Scientist: A methionine sits among glutamates on a helical face of our target, a probable bacterial carboxyvinyl-carboxyphosphonate phosphorylmutase.

The target sequence is MSGKSQQEKAQTLLSLHTNGRLLLLPNIWNPIGARILQAKGYTAVATASAAISAALGYEDGEKIKLSTLLDILRRIANSVDVPVTADIEAGFADSIPELKETIQQVIASGVVGINIEDSLEDGSLRSVAEECERITAVRETSNSQGVHLLINARVDSFLSGEAQSKEEKIEDAIMRAGAYVEAGADCIYPIGPGDKETVIRLRQHISAPINILASPSATPLKTLQDIGINRVSFGPFVFRSCLSKFVDIVDALHDLGSYDCFAQGMMSGPDTNRFLNHEPER

The starting minibinder is MNAYATIERDGYLFQLWRTESGRRIVIAYSADRPRKVKGAIVFLSEDETDEEAVERALAKIRR

This is the structural model for those sequences.
């Protein structure tokens, strides 16, 4: 059975941001994670840069080679039929020409969306104008490739180490969001604390789709839907929850301890094989 | 990092920027807080004046 084209997947992902239903994007870092989400009825799949990097022994912050990331993205995109969106951090590029080349390669991997953030390696923020030029370059490259790459523009106003009041950070995020949408972004990702009051304030002043990070203390999913949030992502939290379980297991085994944990909640071999044997539509 | 010029006109605030690539850009905001983009970002051509770019941004806003 043939699958949807990349252009069709791109349009599907775009419509998922504007159809009035909350899009849930548990972040994954490998093909089997993507297959599990598809089998569970998720309509799209998102990567987490921190999870991919850590799984390969690297810190977050573009320490992994771009070629390695692209290989993983290709493997993930080829493993499922649903749209895939990739966290590409700050774009793995220091110049506009390099960014355009990166985006061409990202599209060639088969993904149909990206997260791109406005922070620099030192934790400071690019100027709004600099990031608008970058987003415009991404949009132009996407258009030249015949695929409407979904641009989820991550706004790092709340992560800045500068001495700003909460109100000033909110105003900065709103200002940046409007500019990034005009430059070509499809969705705004104001990563931050996620409290109800701030989320309502952002919804009131940002007309575009909004992505909220569901940190453990963030506003509950039902409330986010009621406010009119369009997309929720989970950063590295699925990955880190798996690491915690792994630690619990190896601690239990240590010094000839116990493997009783395997009797409680271990995925069966047949279920694992079911996920591995899925053949994506082409 | 700051805009090299700010022009208030017709209830809008136009910020003029120069990026690291050397390009110039006008971003138009509402004069009210919070600052919202009012439908205009323009990249200046090499021979375009700041005032000409502000007028193009105004035209985009009024469409």
């Amino acid at each position: 059975m043939s699958g949807k084209s990349q252009q069709e997947k791109a349009q599907t992902l775009l419509s998922l941001h504007t159809n009035g239903r909350l899009l849930l994007l548990p972040n994954i870092w490998n093909p089997i994670g993507a297959r599990i989400l598809q089998a569970k009825g998720y309509t799209a799949v998102a990567t987490a840069s921190a999870a991919i990097s850590a799984a390969l022994g690297y810190e977050d912050g573009e320490k992994i080679k771009l070629s390695t990331l692209l290989d993983i993205l290709r493997r993930i995109a080829n493993s499922v039929d649903v749209p895939v969106t990739a966290d590409i951090e700050a774009g793995f590029a220091d110049s506009i020409p390099e960014l355009k080349e990166t985006i061409q390669q990202v599209i060639a991997s088969g993904v149909v969306g990206i997260n791109i953030e406005d922070s620099l390696e030192d934790g400071s923020l690019r100027s709004v104008a600099e990031e608008c030029e970058r987003i415009t370059a991404v949009r132009e490259t996407s258009n030249s490739q015949g695929v409407h790459l979904l641009i989820n523009a991550r706004v790092d106003s709340f992560l800045s180490g500068e001495a700003q009041s909460k109100e000033e950070k909110i105003e900065d995020a709103i200002m940046r969001a409007g500019a990034y949408v005009e430059a070509g972004a499809d969705c705004i990702y104001p990563i931050g604390p996620g409290d109800k009051e701030t989320v309502i304030r952002l919804r009131q002043h940002i007309s575009a789709p909004i992505n909220i990070l569901a940190s453990p203390s963030a506003t509950p999913l039902k409330t986010l839907q009621d406010i009119g949030i369009n997309r929720v992502s989970f950063g590295p939290f699925v990955f880190r929850s798996c690491l915690s379980k792994f630690v619990d297991i190896v601690d239990a085994l240590h010094d000839l301890g116990s493997y009783d944990c395997f009797a409680q909640g271990m995925m069966s071999g047949p279920d694992t094989n079911r996920f591995l044997n899925h053949e994506p539509e082409r | 990092m700051n805009a090299y010029a700010t022009i208030e006109r017709d209830g809008y605030l136009f910020q003029l920027w120069r990026t690291e690539s050397g390009r110039r850009i006008v971003i138009a905001y509402s004069a009210d807080r919070p600052r919202k983009v009012k439908g205009a970002i323009v990249f200046l051509s090499e021979d375009e004046t700041d005032e000409e770019a502000v007028e193009r941004a105004l035209a985009k806003i009024r469409r």

Colleague: Every structure and binding effect here is computed, not measured. The binder has 63 residues, so any higher number belongs to the target, and the lower ones we discuss are all the binder's.

Scientist: The first trial changes methionine 1 to serine, tyrosine 29 to methionine and isoleucine 41 to valine. What happens?

Colleague: Predicted binding is much stronger, making this the incumbent, the design that further swaps build on. Position 1 still grazes Ser127, and strand position 29 still meets Met175. The smaller Val41 keeps Cys132, Ala179 and Glu182 but loses Ala183, while Arg23 gains contact with Glu133. These modest changes don't explain so large a gain.

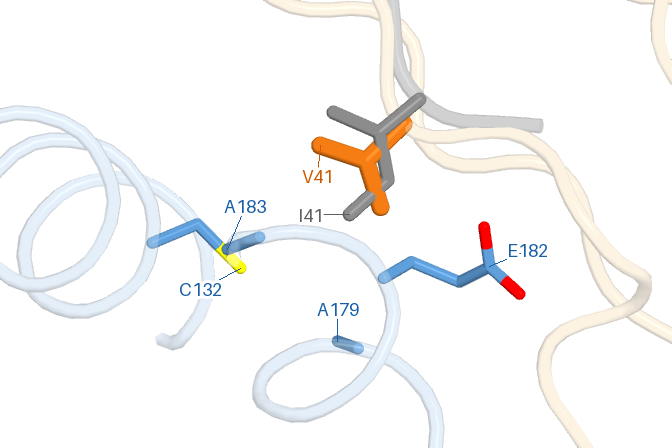
Isoleucine 41 to valine, old side chain gray and new orange, with target Cys132, Ala179, Glu182 and Ala183 in blue. Each close-up shows one of several predicted models, with close polar atoms joined by dashes; some don't hold up in repeat predictions, and the text doesn't count them.

Scientist: What about isoleucine 25 to histidine and lysine 36 to tyrosine?

Colleague: The pair is predicted to impair binding severely. Ile25 lies against Ala129 and Lys36 hydrogen-bonds to His205, but the variant has no reliable placement. Polar histidine may suit the alanine's methyl group poorly.

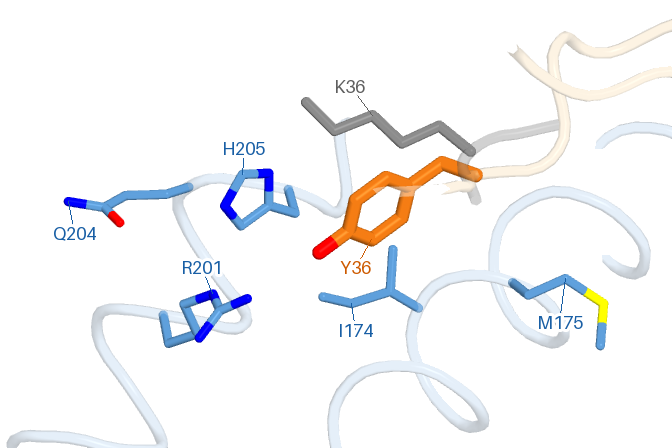
Lysine 36 to tyrosine, overlaid on the earlier pose near target Ile174 and His205.

Scientist: Glutamate 20 to methionine, serine 21 to glutamate and arginine 33 to proline?

Colleague: These loop swaps are computed to be very unfavorable, leaving the docking uncertain. Glu21 might repel Glu133, the serine's hydrogen-bond partner, and proline cannot replace arginine's salt bridge to Glu171.

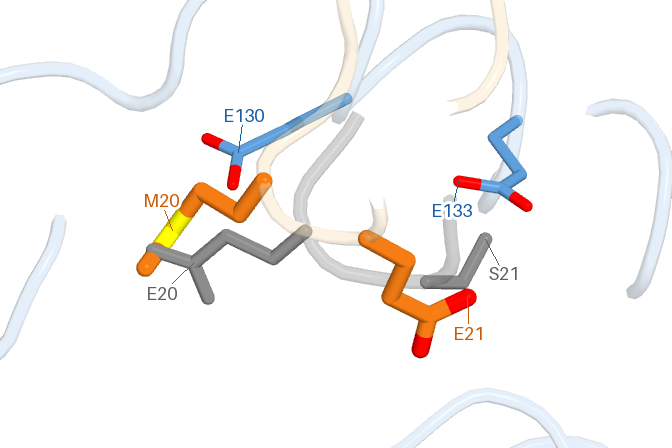
Glutamate 20 to methionine and serine 21 to glutamate, with target Glu130 and Glu133.

Scientist: Isoleucine 27 to tyrosine with valine 41 to methionine?

Colleague: That variant is predicted to bind far worse, with no dependable geometry. Ile27 rests on Val128 and Ala129, and Val41 on Cys132, Ala179 and Glu182. Larger side chains may hold the sheet away from these helices.

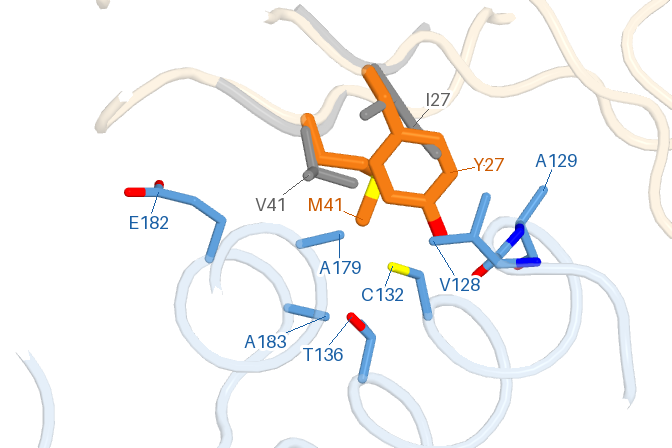
Isoleucine 27 to tyrosine and valine 41 to methionine, overlaid near target Val128 and Ala179.

Scientist: Serine 1 to arginine, tryptophan 17 to phenylalanine and glycine 39 to lysine?

Colleague: Together they are predicted to be very harmful, and the new contacts are unresolved. A smaller ring may cover less of Ser127, Val128 and Ala129, while lysine could disturb Gly39's backbone hydrogen bond to Glu182.

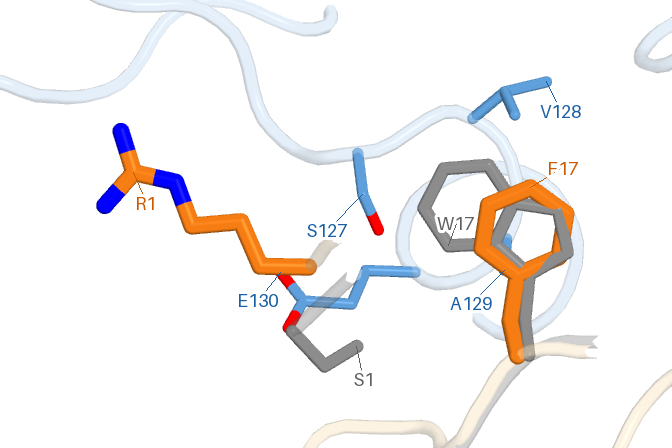
Tryptophan 17 to phenylalanine and serine 1 to arginine, overlaid near target Ser127 and Ala129.

Scientist: Glutamate 20 to aspartate, arginine 23 to glutamate and phenylalanine 43 to tyrosine?

Colleague: Predicted binding is far weaker, and no clear complex emerges. Strand residues Arg23 and Phe43 both touch Glu133, so reversing the charge and adding a hydroxyl could bring repulsion and crowding there.

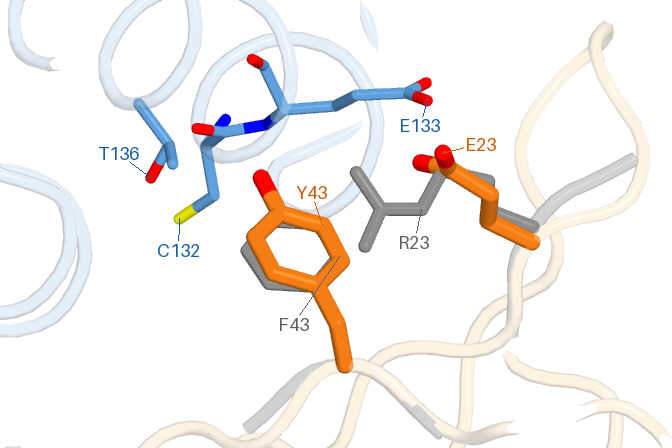
Phenylalanine 43 to tyrosine and arginine 23 to glutamate, overlaid near target Glu133 and Thr136.

Scientist: And glutamate 20 to aspartate with arginine 35 to proline and phenylalanine 43 to glutamine?

Colleague: This set is computed to be highly unfavorable, with no trustworthy fit. Proline may distort the loop where Arg35 meets Met175, and glutamine lacks the ring that covers Glu133 and Thr136.

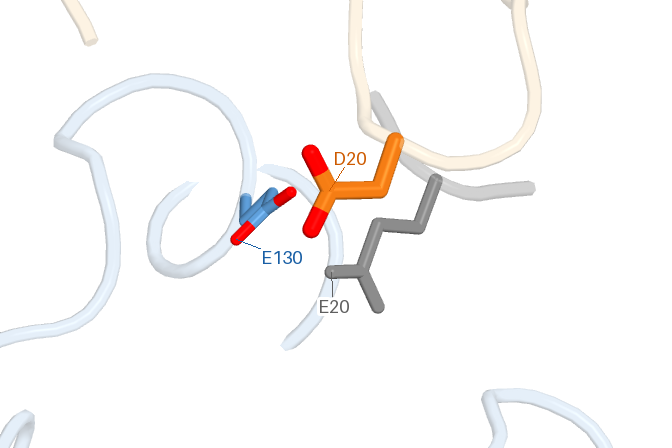
Glutamate 20 to aspartate beside target Glu130.

Scientist: Threonine 19 to glutamine, isoleucine 27 to lysine and arginine 33 to asparagine?

Colleague: They are predicted to impair binding greatly. The binder's position becomes unclear, but the swaps plausibly disrupt Thr19's hydrogen bond to Glu133, bury a charge against Val128 and forfeit the Glu171 salt bridge.

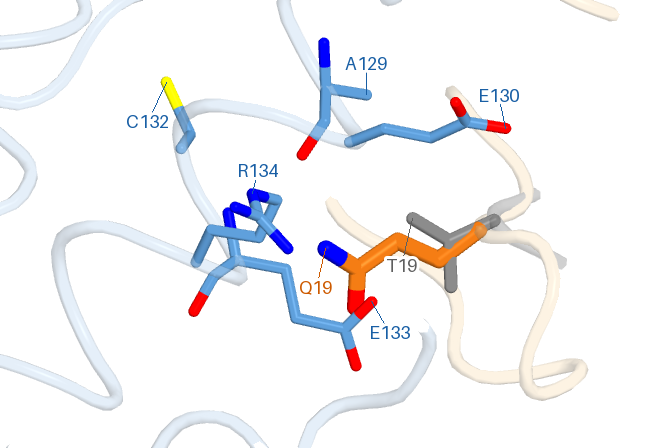
Threonine 19 to glutamine, overlaid near target Ala129, Glu130 and Glu133.

Scientist: Serine 1 to asparagine, glutamate 20 to histidine and serine 21 to lysine?

Colleague: The design is predicted to bind much worse and cannot be placed reliably. Removing an acid near Glu130 and offering lysine to Glu133 sounds attractive, but Ser21's short hydrogen bond may matter more than charge matching.

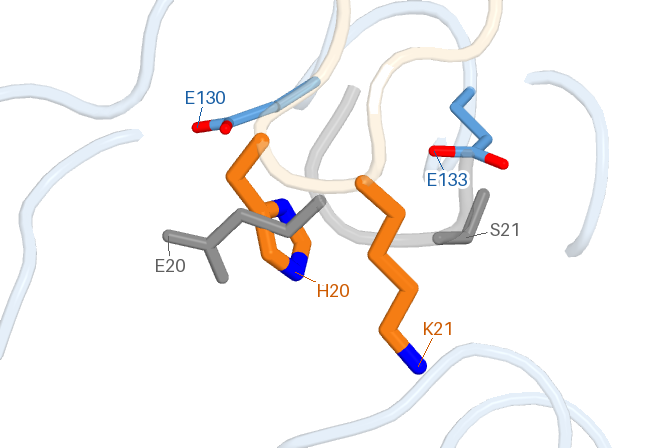
Glutamate 20 to histidine and serine 21 to lysine, with target Glu130 and Glu133.

Scientist: Serine 21 to histidine, arginine 35 to tryptophan and valine 37 to methionine?

Colleague: Predicted binding is much weaker. Trp35 reaches beyond Met175 to Ile174, Gly178 and Ala179. However, position 21 loses its bond to Glu133, position 37 lets go of Gly178, Ala179 and Glu182, and Arg33's salt bridge disappears. The losses apparently outweigh the new packing.

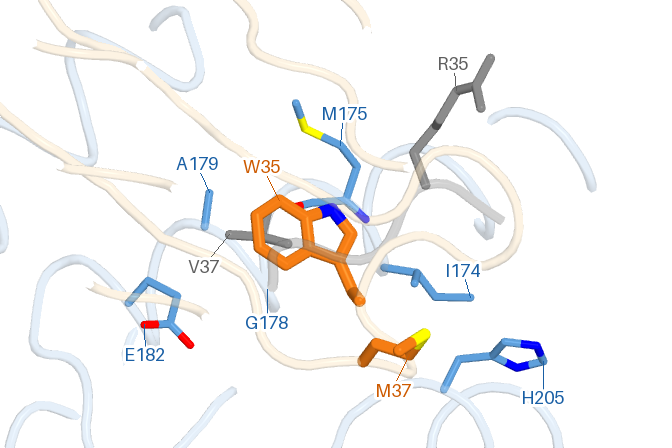
Arginine 35 to tryptophan and valine 37 to methionine near target Met175 and Glu182, with the old binder overlaid on the new pose.

Scientist: Arginine 23 to alanine, isoleucine 27 to lysine and phenylalanine 43 to lysine?

Colleague: These are predicted to be very harmful, leaving no well-defined arrangement. Despite the nearby acids, lysines probably substitute poorly for nonpolar packing on Val128 and Thr136, and alanine offers Glu133 little.

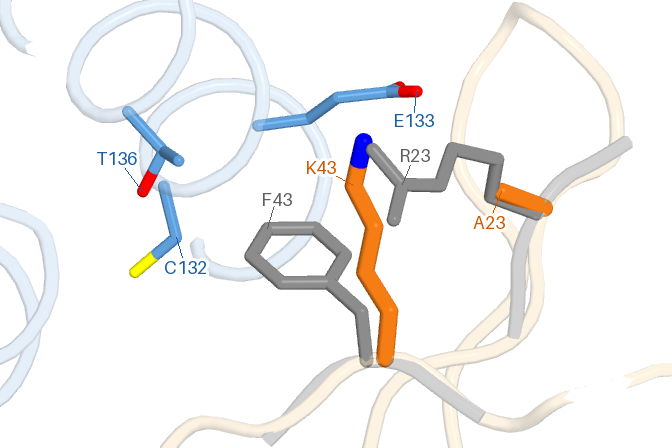
Phenylalanine 43 to lysine and arginine 23 to alanine, overlaid near target Glu133 and Thr136.

Scientist: Threonine 19 to lysine, isoleucine 25 to valine and proline 34 to alanine?

Colleague: The combination is computed to be strongly unfavorable, and its contacts are uncertain. Lysine removes the hydroxyl facing Glu133, valine may fall short of Ala129, and alanine may loosen the loop at Ile174 and His205.

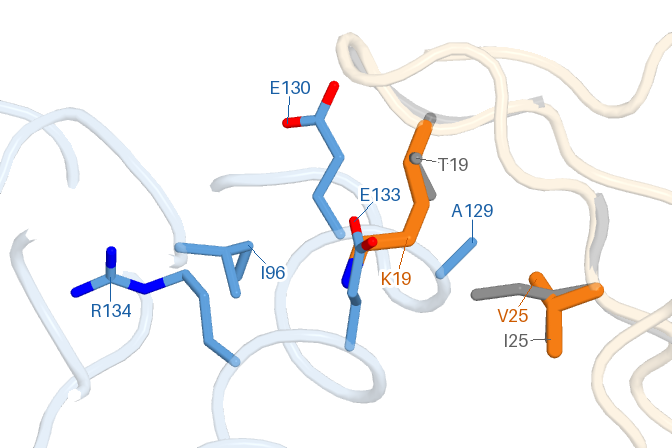
Threonine 19 to lysine and isoleucine 25 to valine, overlaid near target Ala129 and Glu133.

Scientist: Isoleucine 25 to leucine and lysine 36 to threonine?

Colleague: This pair is predicted to improve binding and joins the incumbent. Leu25 keeps the Ala129 contact, while Thr36 gives up the His205 hydrogen bond and only brushes Ile174 and His205. That bond seems dispensable, though the contacts leave the gain unexplained.

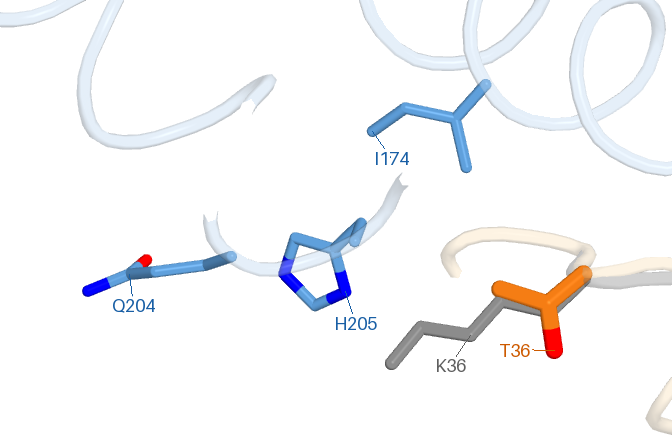
Lysine 36 to threonine, with target Ile174, Gln204 and His205.

Scientist: Threonine 19 to tyrosine, serine 21 to asparagine and valine 41 to glutamine?

Colleague: That design is predicted to bind far worse, without a credible docking. Both small hydrogen-bond partners of Glu133 become bulkier, and polar glutamine may fit badly against Cys132 and Ala179.

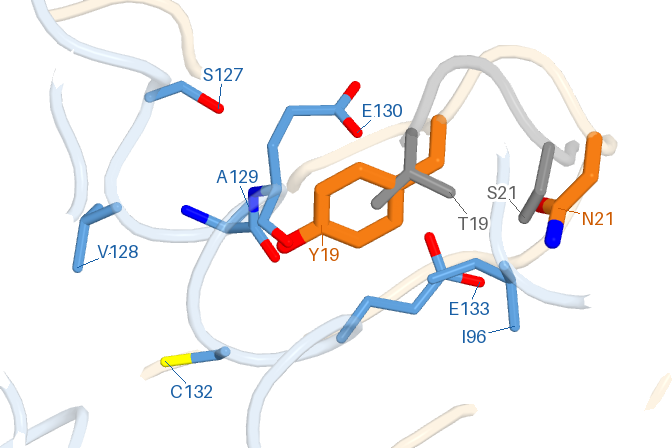
Threonine 19 to tyrosine and serine 21 to asparagine, overlaid near target Glu130 and Glu133.

Scientist: Isoleucine 27 to serine and valine 41 to tyrosine?

Colleague: They are predicted to impair binding sharply, and the orientation is unresolved. Serine probably leaves Val128 and Ala129 poorly covered, while tyrosine may crowd Cys132 and Ala179.

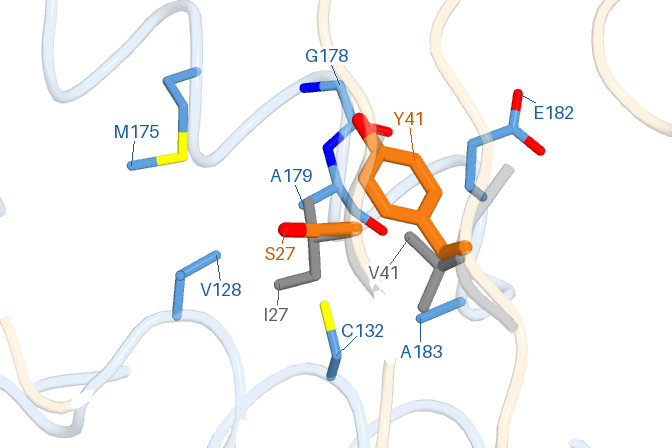
Valine 41 to tyrosine and isoleucine 27 to serine, overlaid near target Val128, Cys132 and Ala179.

Scientist: Glutamate 20 to aspartate, arginine 33 to phenylalanine and glycine 39 to isoleucine?

Colleague: The trio is predicted to be helpful, giving a new incumbent. Asp20 retains the backbone hydrogen bond to Glu130, despite their like charges. Phe33 trades the salt bridge for packing on Glu171, Ile174 and Met175. Ile39 exchanges a backbone bond to Glu182 for contact with Met175, Gly178 and Ala179. Val37 gains Ile174 and His205, although Met29 leaves Met175 and Trp17 leaves Val128. Broader nonpolar coverage of the Met175 helix may explain the gain.

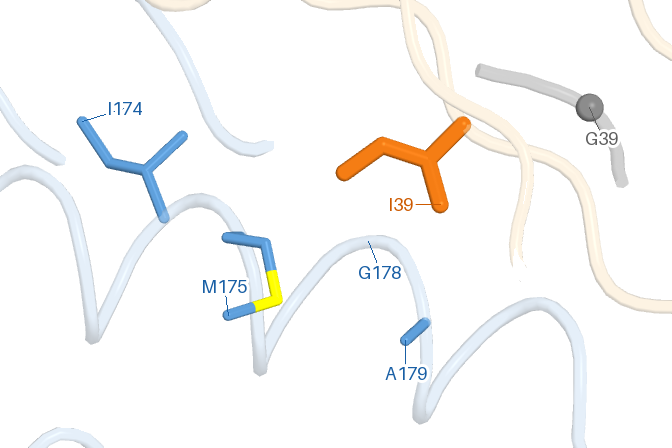
Glycine 39 to isoleucine near target Met175, Gly178 and Ala179, with the old binder overlaid on the new pose.

Scientist: Aspartate 20 to glutamate, phenylalanine 33 to leucine and isoleucine 39 to glycine?

Colleague: Predicted binding is much weaker, and the binder shifts. Position 20 keeps its contacts, but Leu33 finds no lasting partner, Gly39 only skims Glu182, and Val37 loses Ile174 and His205. This suggests that Phe33 and Ile39 matter, without separating their contributions.

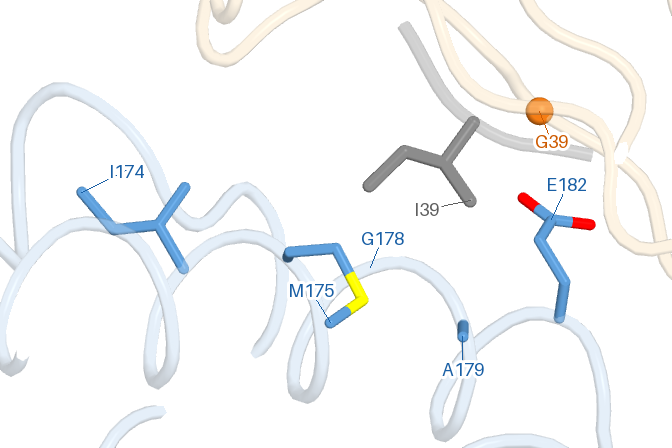
Isoleucine 39 to glycine, with target Met175, Gly178, Ala179 and Glu182.

Scientist: Which design comes out best?

Colleague: The incumbent from trial 16 is predicted to bind far better than the start. It carries Ser1, Asp20, Leu25, Met29, Phe33, Thr36, Ile39 and Val41.

Its sequence is SNAYATIERDGYLFQLWRTDSGRRLVIAMSADFPRTVKIAVVFLSEDETDEEAVERALAKIRR

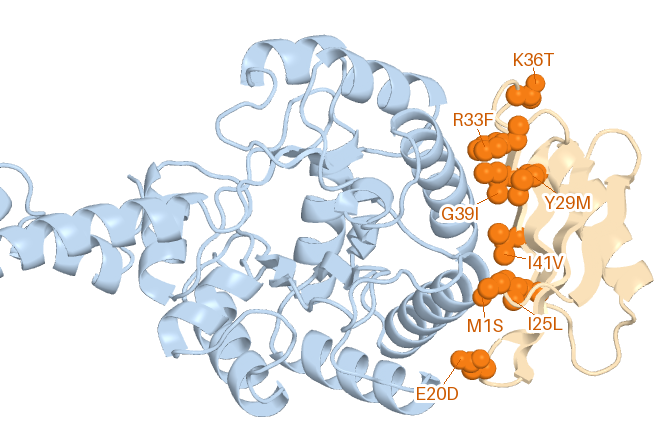
The final complex, target pale blue and binder pale orange, with side chains that differ from the start as orange spheres.

Scientist: So what does this target want from a binder?

Colleague: The predictions favor a closely fitted nonpolar sheet: Trp17, Leu25 and Ile27 around Ala129, a compact Val41 against Ala179, and Phe43 over Cys132, Glu133 and Thr136. They also favor hydrophobic Phe33, Val37 and Ile39 along the Met175 helix. Small hydroxyl side chains at 19 and 21 hydrogen-bond to Glu133, while Arg23 and Lys60 form salt bridges with Glu140 and Glu182, respectively.

They disfavor bulkier residues at 19, 21 and 41, polar or charged replacements at 27 and 43, and lysines added merely because the surface is acidic. Since every trial combines swaps, each preference for a single position remains an inference.